Side-chain swaps in a minibinder against an Aliarcobacter tetratricopeptide repeat protein

The target is a tetratricopeptide repeat protein from Aliarcobacter.

Target sequence: MKKIFLTIMILNSLYGFATTQNGINLFEKGEYKKAIDIFKQLSLQNDGLSQAYLGLMYRHGLGVTQDFQKSLDYYKKSCDDGFAIGCEWYQRLKSE

Starting minibinder sequence: MTEEEKEELREWLKELLKPLVDIISYANGGPPPIPDEEFDELFNSVPRDEKVEIAVEIKELANA

Structure prediction before any mutation:
Amino acid sequence: MKKIFLTIMILNSLYGFATTQNGINLFEKGEYKKAIDIFKQLSLQNDGLSQAYLGLMYRHGLGVTQDFQKSLDYYKKSCDDGFAIGCEWYQRLKSE
Amino acid sequence: MTEEEKEELREWLKELLKPLVDIISYANGGPPPIPDEEFDELFNSVPRDEKVEIAVEIKELANA
Repeated sequence: MKKIFLTIMILNSLYGFATTQNGINLFEKGEYKKAIDIFKQLSLQNDGLSQAYLGLMYRHGLGVTQDFQKSLDYYKKSCDDGFAIGCEWYQRLKSE
Repeated sequence: MTEEEKEELREWLKELLKPLVDIISYANGGPPPIPDEEFDELFNSVPRDEKVEIAVEIKELANA
């Protein structure tokens, strides 16, 4: 049985992430405060993928103080900026 | 660590990984979201103590 951490790293490695790679690489290394900085910059450029990462990170307190409202706001921005998974998690989490 | 605390960490990890897997899959052109049943099979394939270790490692990195 493979560790779930290793499984995530393998999946990310196999699929590749071209556009926000620096922020994603920092996230995978656990450098969450630095990843937050990169994702916030990309969010200002309407990058839906980065906004979904911010939603996840605020939900779980990764590099930021946990904030469920900011998490929900970032998932909604992600949705509005064309990243369909942001729509899914916005809808799923707003009823909690 | 108590068994209750371990179960809280496992649930916390599950709640973290579910959206993360969706994000990764969609970014690589997969249709989102992956079915809950498919994710549950993946998550349940990881040994219970290993899940706790992973959750602890993530939390330690988050506080570094």

Nothing here has been measured: all structures and effects on binding are computed predictions.

Trial 1 is Leu16Ile, in the binder's first helix. Leu16 rests against target Leu56 and His60 and makes a backbone hydrogen bond to that histidine. The swap is expected to lower affinity, so the starting design remains the current lead. The variant cannot be placed reliably on the target, but isoleucine branches nearer the backbone and may fit these surroundings less well.

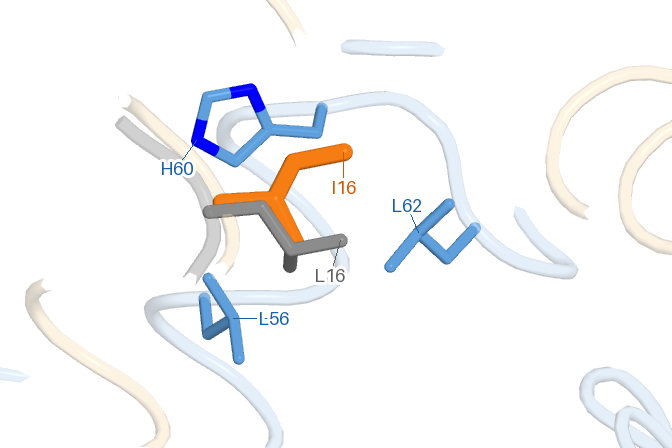
Leu16Ile beside target Leu56, His60 and Leu62, with the old side chain gray, the new one orange and target residues blue. Each close-up shows one of several predicted models, with close polar atoms joined by dashes; a bond that most other predictions lack is treated as absent in the text.

Trial 2 is Asn28Ile + Ala64Glu. Asn28, in the first helix, touches target Tyr15 and Phe17, while the terminal Ala64 grazes target Lys33. Due to these swaps, the predicted interaction is badly undermined. No dependable new contacts emerge, and the effects of the two swaps cannot be separated.

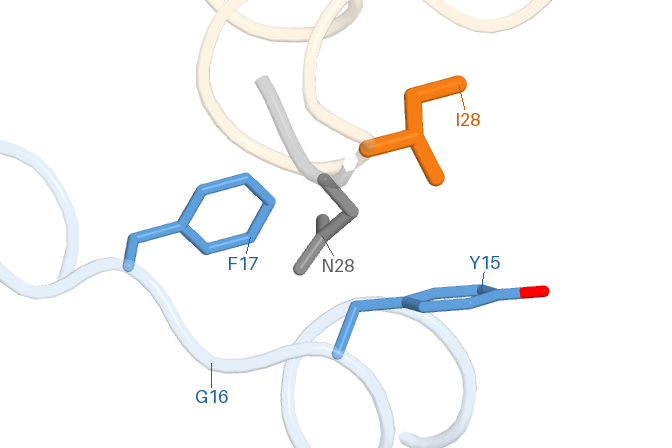
Asn28Ile, overlaid on the current lead's pose, near target Tyr15 and Phe17.

Trial 3 is Ala62Leu, in the third helix, where the alanine sits against target Tyr32 and Leu62. Modelled with the target, the variant is seemingly a much weaker binder. Its placement is uncertain, but a space that suits a methyl group probably cannot hold leucine.

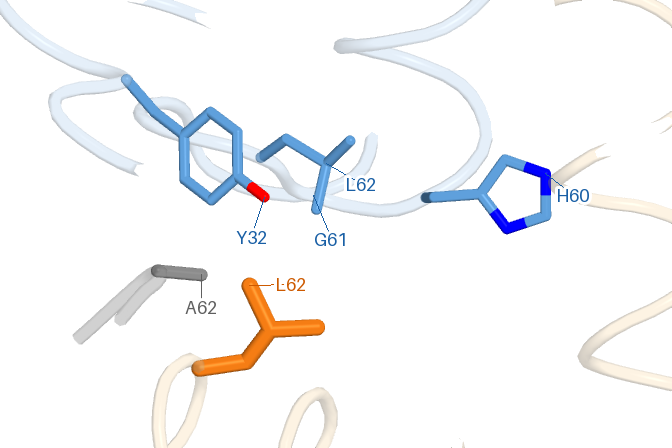
Binder Ala62Leu beside target Tyr32, His60 and Leu62.

Trial 4 is Leu16Tyr + Lys18Ala. Leu16 meets target Leu56 and His60; Lys18, on the same helix, lies against target Trp89 and near the positively charged target Arg92. Following these swaps, the target is predicted to be bound far worse than by the current lead. There is no reliable complex to inspect. Tyrosine may crowd its site, alanine may give up the tryptophan contact, or both.

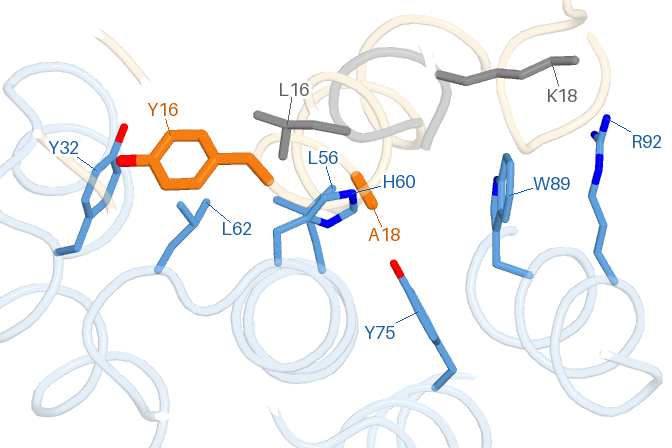
Leu16Tyr + Lys18Ala, overlaid on the current lead's pose, with target Leu56, His60, Trp89 and Arg92.

Trial 5 is Lys18Leu + Asp36Asn. Lys18 touches target Trp89, and Asp36, in the second helix, forms a salt bridge with target Arg92. With this pair, the binder is predicted to grip the target far worse. The new contacts are unknown. Neutral asparagine cannot keep a salt bridge, which may matter, though the leucine could also contribute.

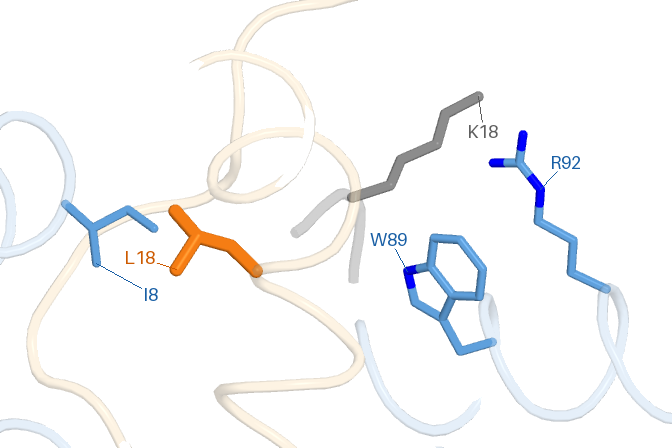
Lys18Leu, superimposed on the current lead's pose, near target Trp89 and Arg92.

Trial 6 is Lys18Gln + Pro19Tyr. Both old residues contact target Trp89, and the proline also meets target Leu56. The double swap severely compromises predicted affinity. No clear binding arrangement results. Replacing a compact ring with a large aromatic one could cause crowding, but this pair alone cannot establish that.

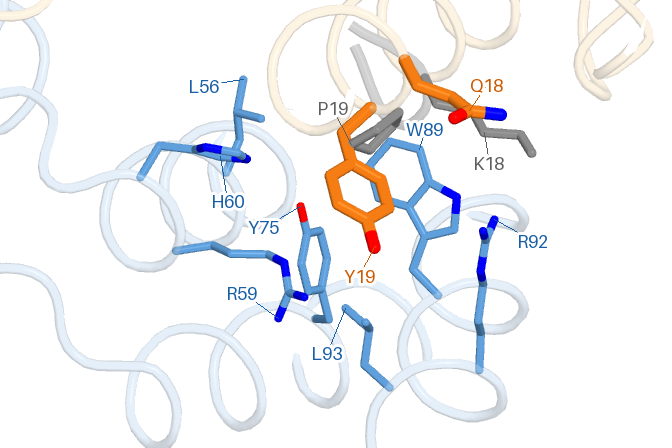
Lys18Gln + Pro19Tyr among target Leu56, His60, Trp89 and Arg92.

Trial 7 is Leu16Glu + Asp22Ile. Leu16 leans on target Leu56 and His60, while Asp22, further along the first helix, touches target Ile85 and Trp89 and hydrogen bonds to the latter. These swaps are expected to lower affinity sharply. The geometry is unresolved, but each has a plausible cost: glutamate brings charge to a nonpolar contact, and an isoleucine side chain cannot accept a hydrogen bond.

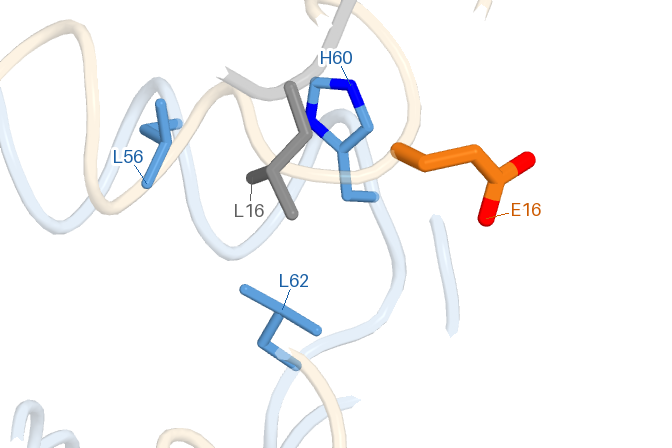
Leu16Glu, overlaid on the current lead's pose, beside target Leu56, His60 and Leu62.

Trial 8 is Asp36Met, which replaces the salt-bridge partner of target Arg92. Due to this swap, the computed interaction is undermined. Methionine's contacts cannot be assigned, but a loss from this single change suggests that the charge pair is useful.

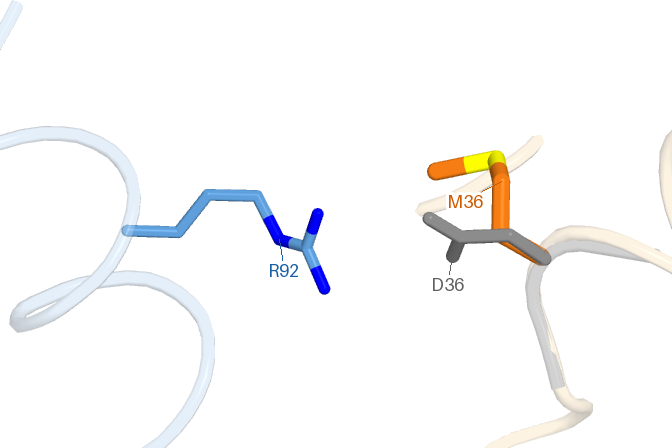
Asp36Met next to target Arg92.

Trial 9 is Pro19Tyr alone, at the contact with target Leu56 and Trp89. The modelled variant appears to be a much weaker binder. It finds no convincing position on the target, perhaps because tyrosine is too large or because proline shapes the helix locally. This swap could account for trial 6 without any harm from Lys18Gln.

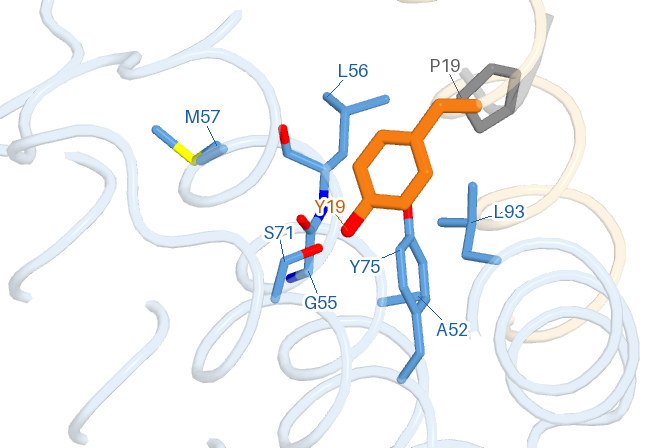
Pro19Tyr, superimposed on the current lead's pose, among target Ala52, Leu56 and Tyr75.

Trial 10 is Asn28Leu + Ala62Thr. Asn28 contacts target Tyr15 and Phe17, and Ala62 contacts target Tyr32 and Leu62. Following these swaps, the target is expected to be bound far worse than by the current lead. The new contacts are uncertain. Branched threonine may overfill position 62, although both trials that make position 28 hydrophobic have also fared poorly.

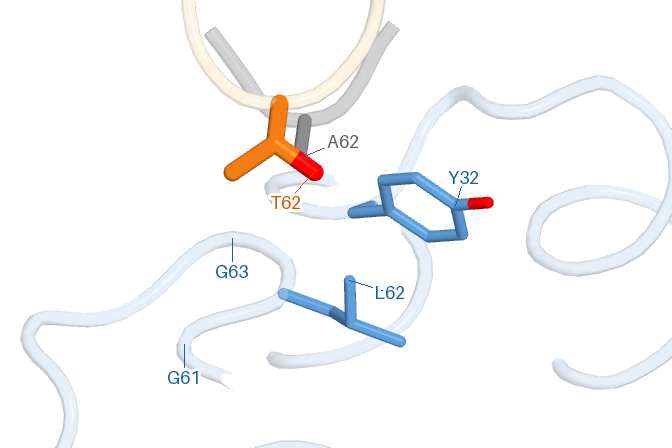
Binder Ala62Thr beside target Tyr32, Gly61 and Leu62.

Trial 11 is Leu17Val + Ile23Phe, both in the first helix. Leu17 touches target Ile4, and Ile23 nestles among target Ala52, Tyr53 and Phe83. With these swaps, the binder's predicted grip is far worse. No trustworthy pose emerges. Phenylalanine may be too bulky for that hydrophobic site, and the shorter valine may lose packing.

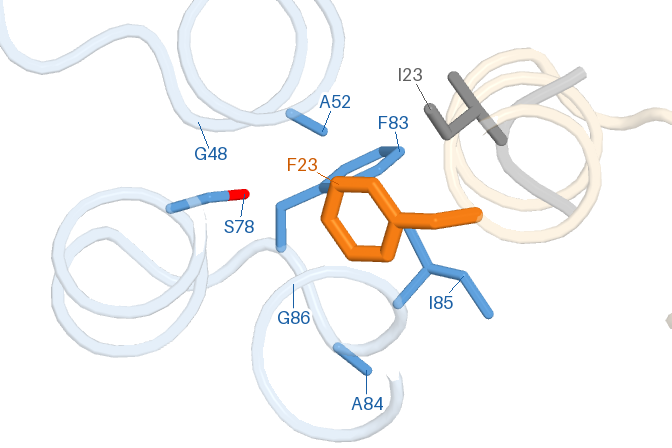
Ile23Phe, overlaid on the current lead's pose, among target Ala52, Phe83 and Ile85.

Trial 12 is Lys18His, replacing the lysine that lies on target Trp89 near target Arg92. The swap boosts predicted affinity, and this variant becomes the current lead. His18 keeps the tryptophan contact, while elsewhere binder Asn28 loses touch with target Phe17. Histidine is mostly uncharged at neutral pH, so it probably relieves repulsion from the arginine while still covering the aromatic ring.

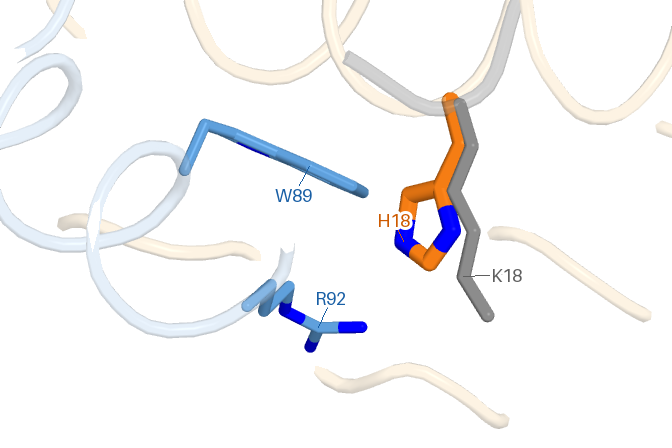
Lys18His beside target Trp89 and Arg92.

Trial 13 is Leu16Trp + Glu50Tyr. Leu16 adjoins target Leu56 and His60, whereas Glu50, in the third helix, has no lasting contact with the target. The pair is expected to lower affinity greatly. The complex is poorly defined. Crowding by tryptophan would agree with the tyrosine result in trial 4, but neither swap is tested alone.

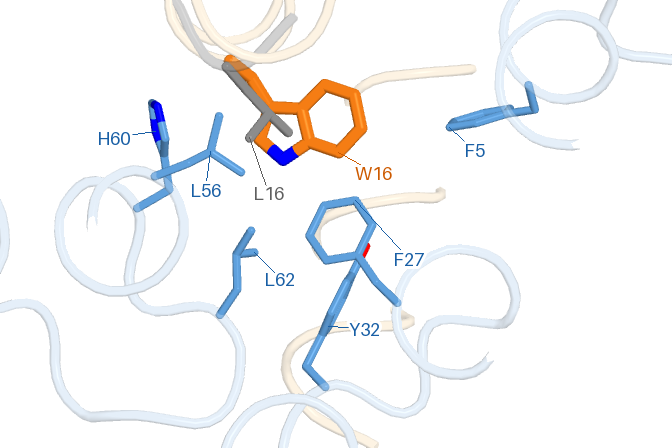
Leu16Trp among target Phe27, Tyr32, Leu56 and His60.

Trial 14 is Glu50Trp + Leu61Lys, both in the third helix. Glu50 has no steady partner, and Leu61 rests on target Gly30 and Tyr32. Due to these swaps, the predicted interaction is greatly reinforced, and both join His18 in the current lead. Trp50 still makes no consistent contact, and Lys61 touches the same residues as the leucine. The contacts do not explain the gain, and neither swap can claim it alone.

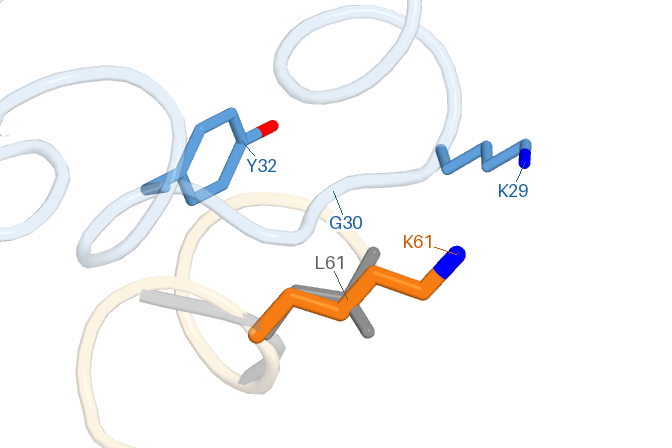
Leu61Lys beside target Lys29, Gly30 and Tyr32.

Trial 15 is Glu15Ala + Ala62Tyr. In the current lead, Glu15 of the first helix only brushes target His60, while Ala62 fits against target Tyr32 and Leu62. Modelled with the target, this variant is seemingly a far weaker binder. Its contacts cannot be read with confidence, but excess bulk at position 62 is again a likely contributor.

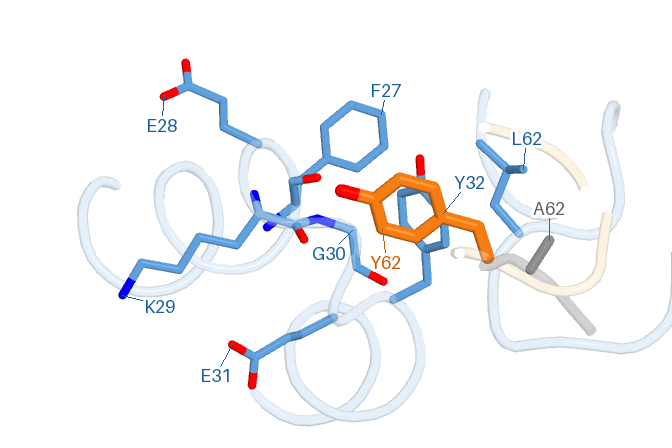
Binder Ala62Tyr, overlaid on the current lead's pose, near target Phe27, Tyr32 and Leu62.

Trial 16 is Ile24Val, at a first-helix position that lightly touches target Tyr53. Following this swap, the target is predicted to be bound worse than by the current lead. Valine, one carbon smaller, makes the same glancing contact, so the interface offers no clear explanation.

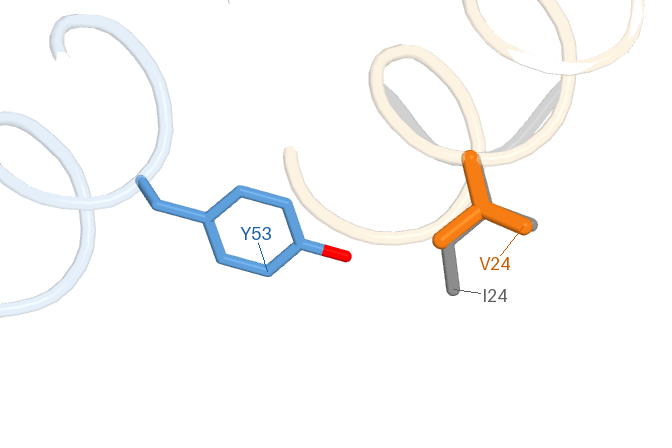
Ile24Val next to target Tyr53.

Trial 17 is His18Trp + Ala62Leu. His18 lies against target Trp89, and Ala62 against target Tyr32 and Leu62. With these swaps, the binder is expected to grip far worse. No dependable pose is available. Ala62Leu is already very damaging alone in trial 3, so this result says little about tryptophan at position 18.

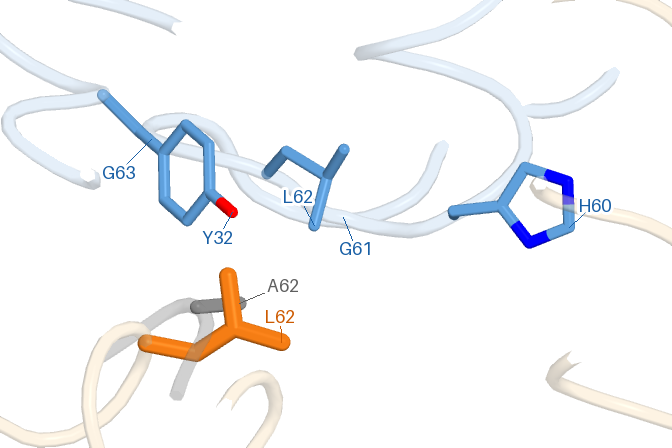
Binder Ala62Leu among target Tyr32, His60, Gly61 and Leu62.

Trial 18 is Leu16Ile + Lys61Ala. Leu16 contacts target Leu56 and His60, and Lys61 contacts target Gly30 and Tyr32. The double swap boosts predicted affinity, and both changes enter the current lead. Ile16 keeps only the histidine contact, while Ala61 keeps both partners. The binder also shifts: its Ser25 now meets target Tyr15, its Ile54 meets target Lys3, and its Glu57 hydrogen bonds to the backbone of that lysine. These added contacts may explain the gain. Since Leu16Ile alone is unfavorable in trial 1, either its effect depends on the surrounding sequence or Lys61Ala outweighs its cost.

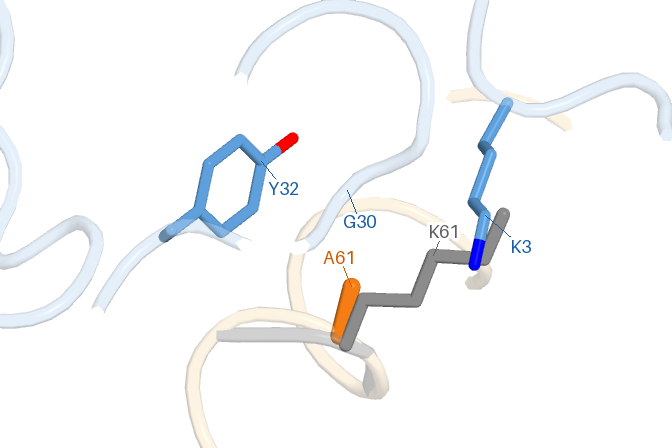
Lys61Ala, with the previous binder overlaid on the new pose, near target Lys3, Gly30 and Tyr32.

The best design of the series is the trial 18 variant, which differs from the start by Leu16Ile + Lys18His + Glu50Trp + Leu61Ala. It is predicted to bind far better than the start, and its interface is modelled with confidence.

Final sequence: MTEEEKEELREWLKEILHPLVDIISYANGGPPPIPDEEFDELFNSVPRDWKVEIAVEIKEAANA

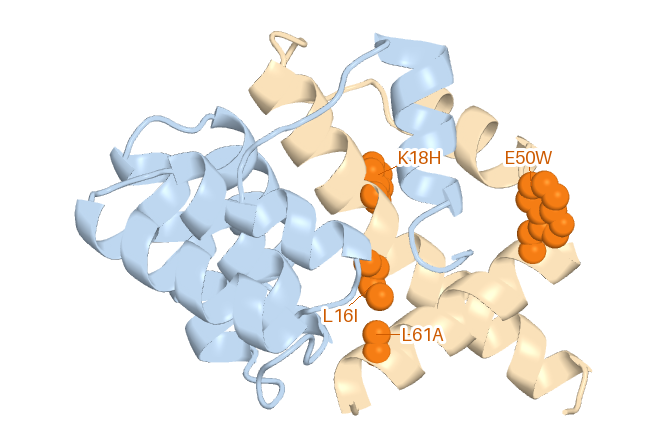
The whole final complex, with the target pale blue, the binder pale orange and the side chains that differ from the start as orange spheres.

For this target, the predictions favor a first helix that lays compact nonpolar side chains on a surface rich in aromatic residues. Binder Pro19 meets target Leu56 and Trp89, binder Leu20 meets target Phe27, Tyr53 and Leu56, and binder Ile23 meets target Ala52, Tyr53 and Phe83. Binder Tyr26 extends the patch over target Phe83, Ala84 and Ile85. Position 16 favors leucine or isoleucine, depending on context.

Around target Trp89 and Arg92, the predictions favor histidine over lysine at binder position 18, a hydrogen-bond acceptor such as aspartate at 22, and a negative charge at 36. In the third helix, binder Ile58, Ala61 and Ala62 gather around target Tyr32. Position 61 accommodates quite different side chains, whereas 62 does best as alanine. Binder Trp50 accompanies a large gain but has no established role.

The clearest things to avoid in the binder, each disfavored as a single swap, are tyrosine at 19 and leucine at 62, followed by methionine at 36 and valine at 24. Aromatic or acidic residues at 16, isoleucine at 22, phenylalanine at 23, hydrophobic residues at 28 and other larger residues at 62 also look unfavorable, though those predictions come only from paired swaps.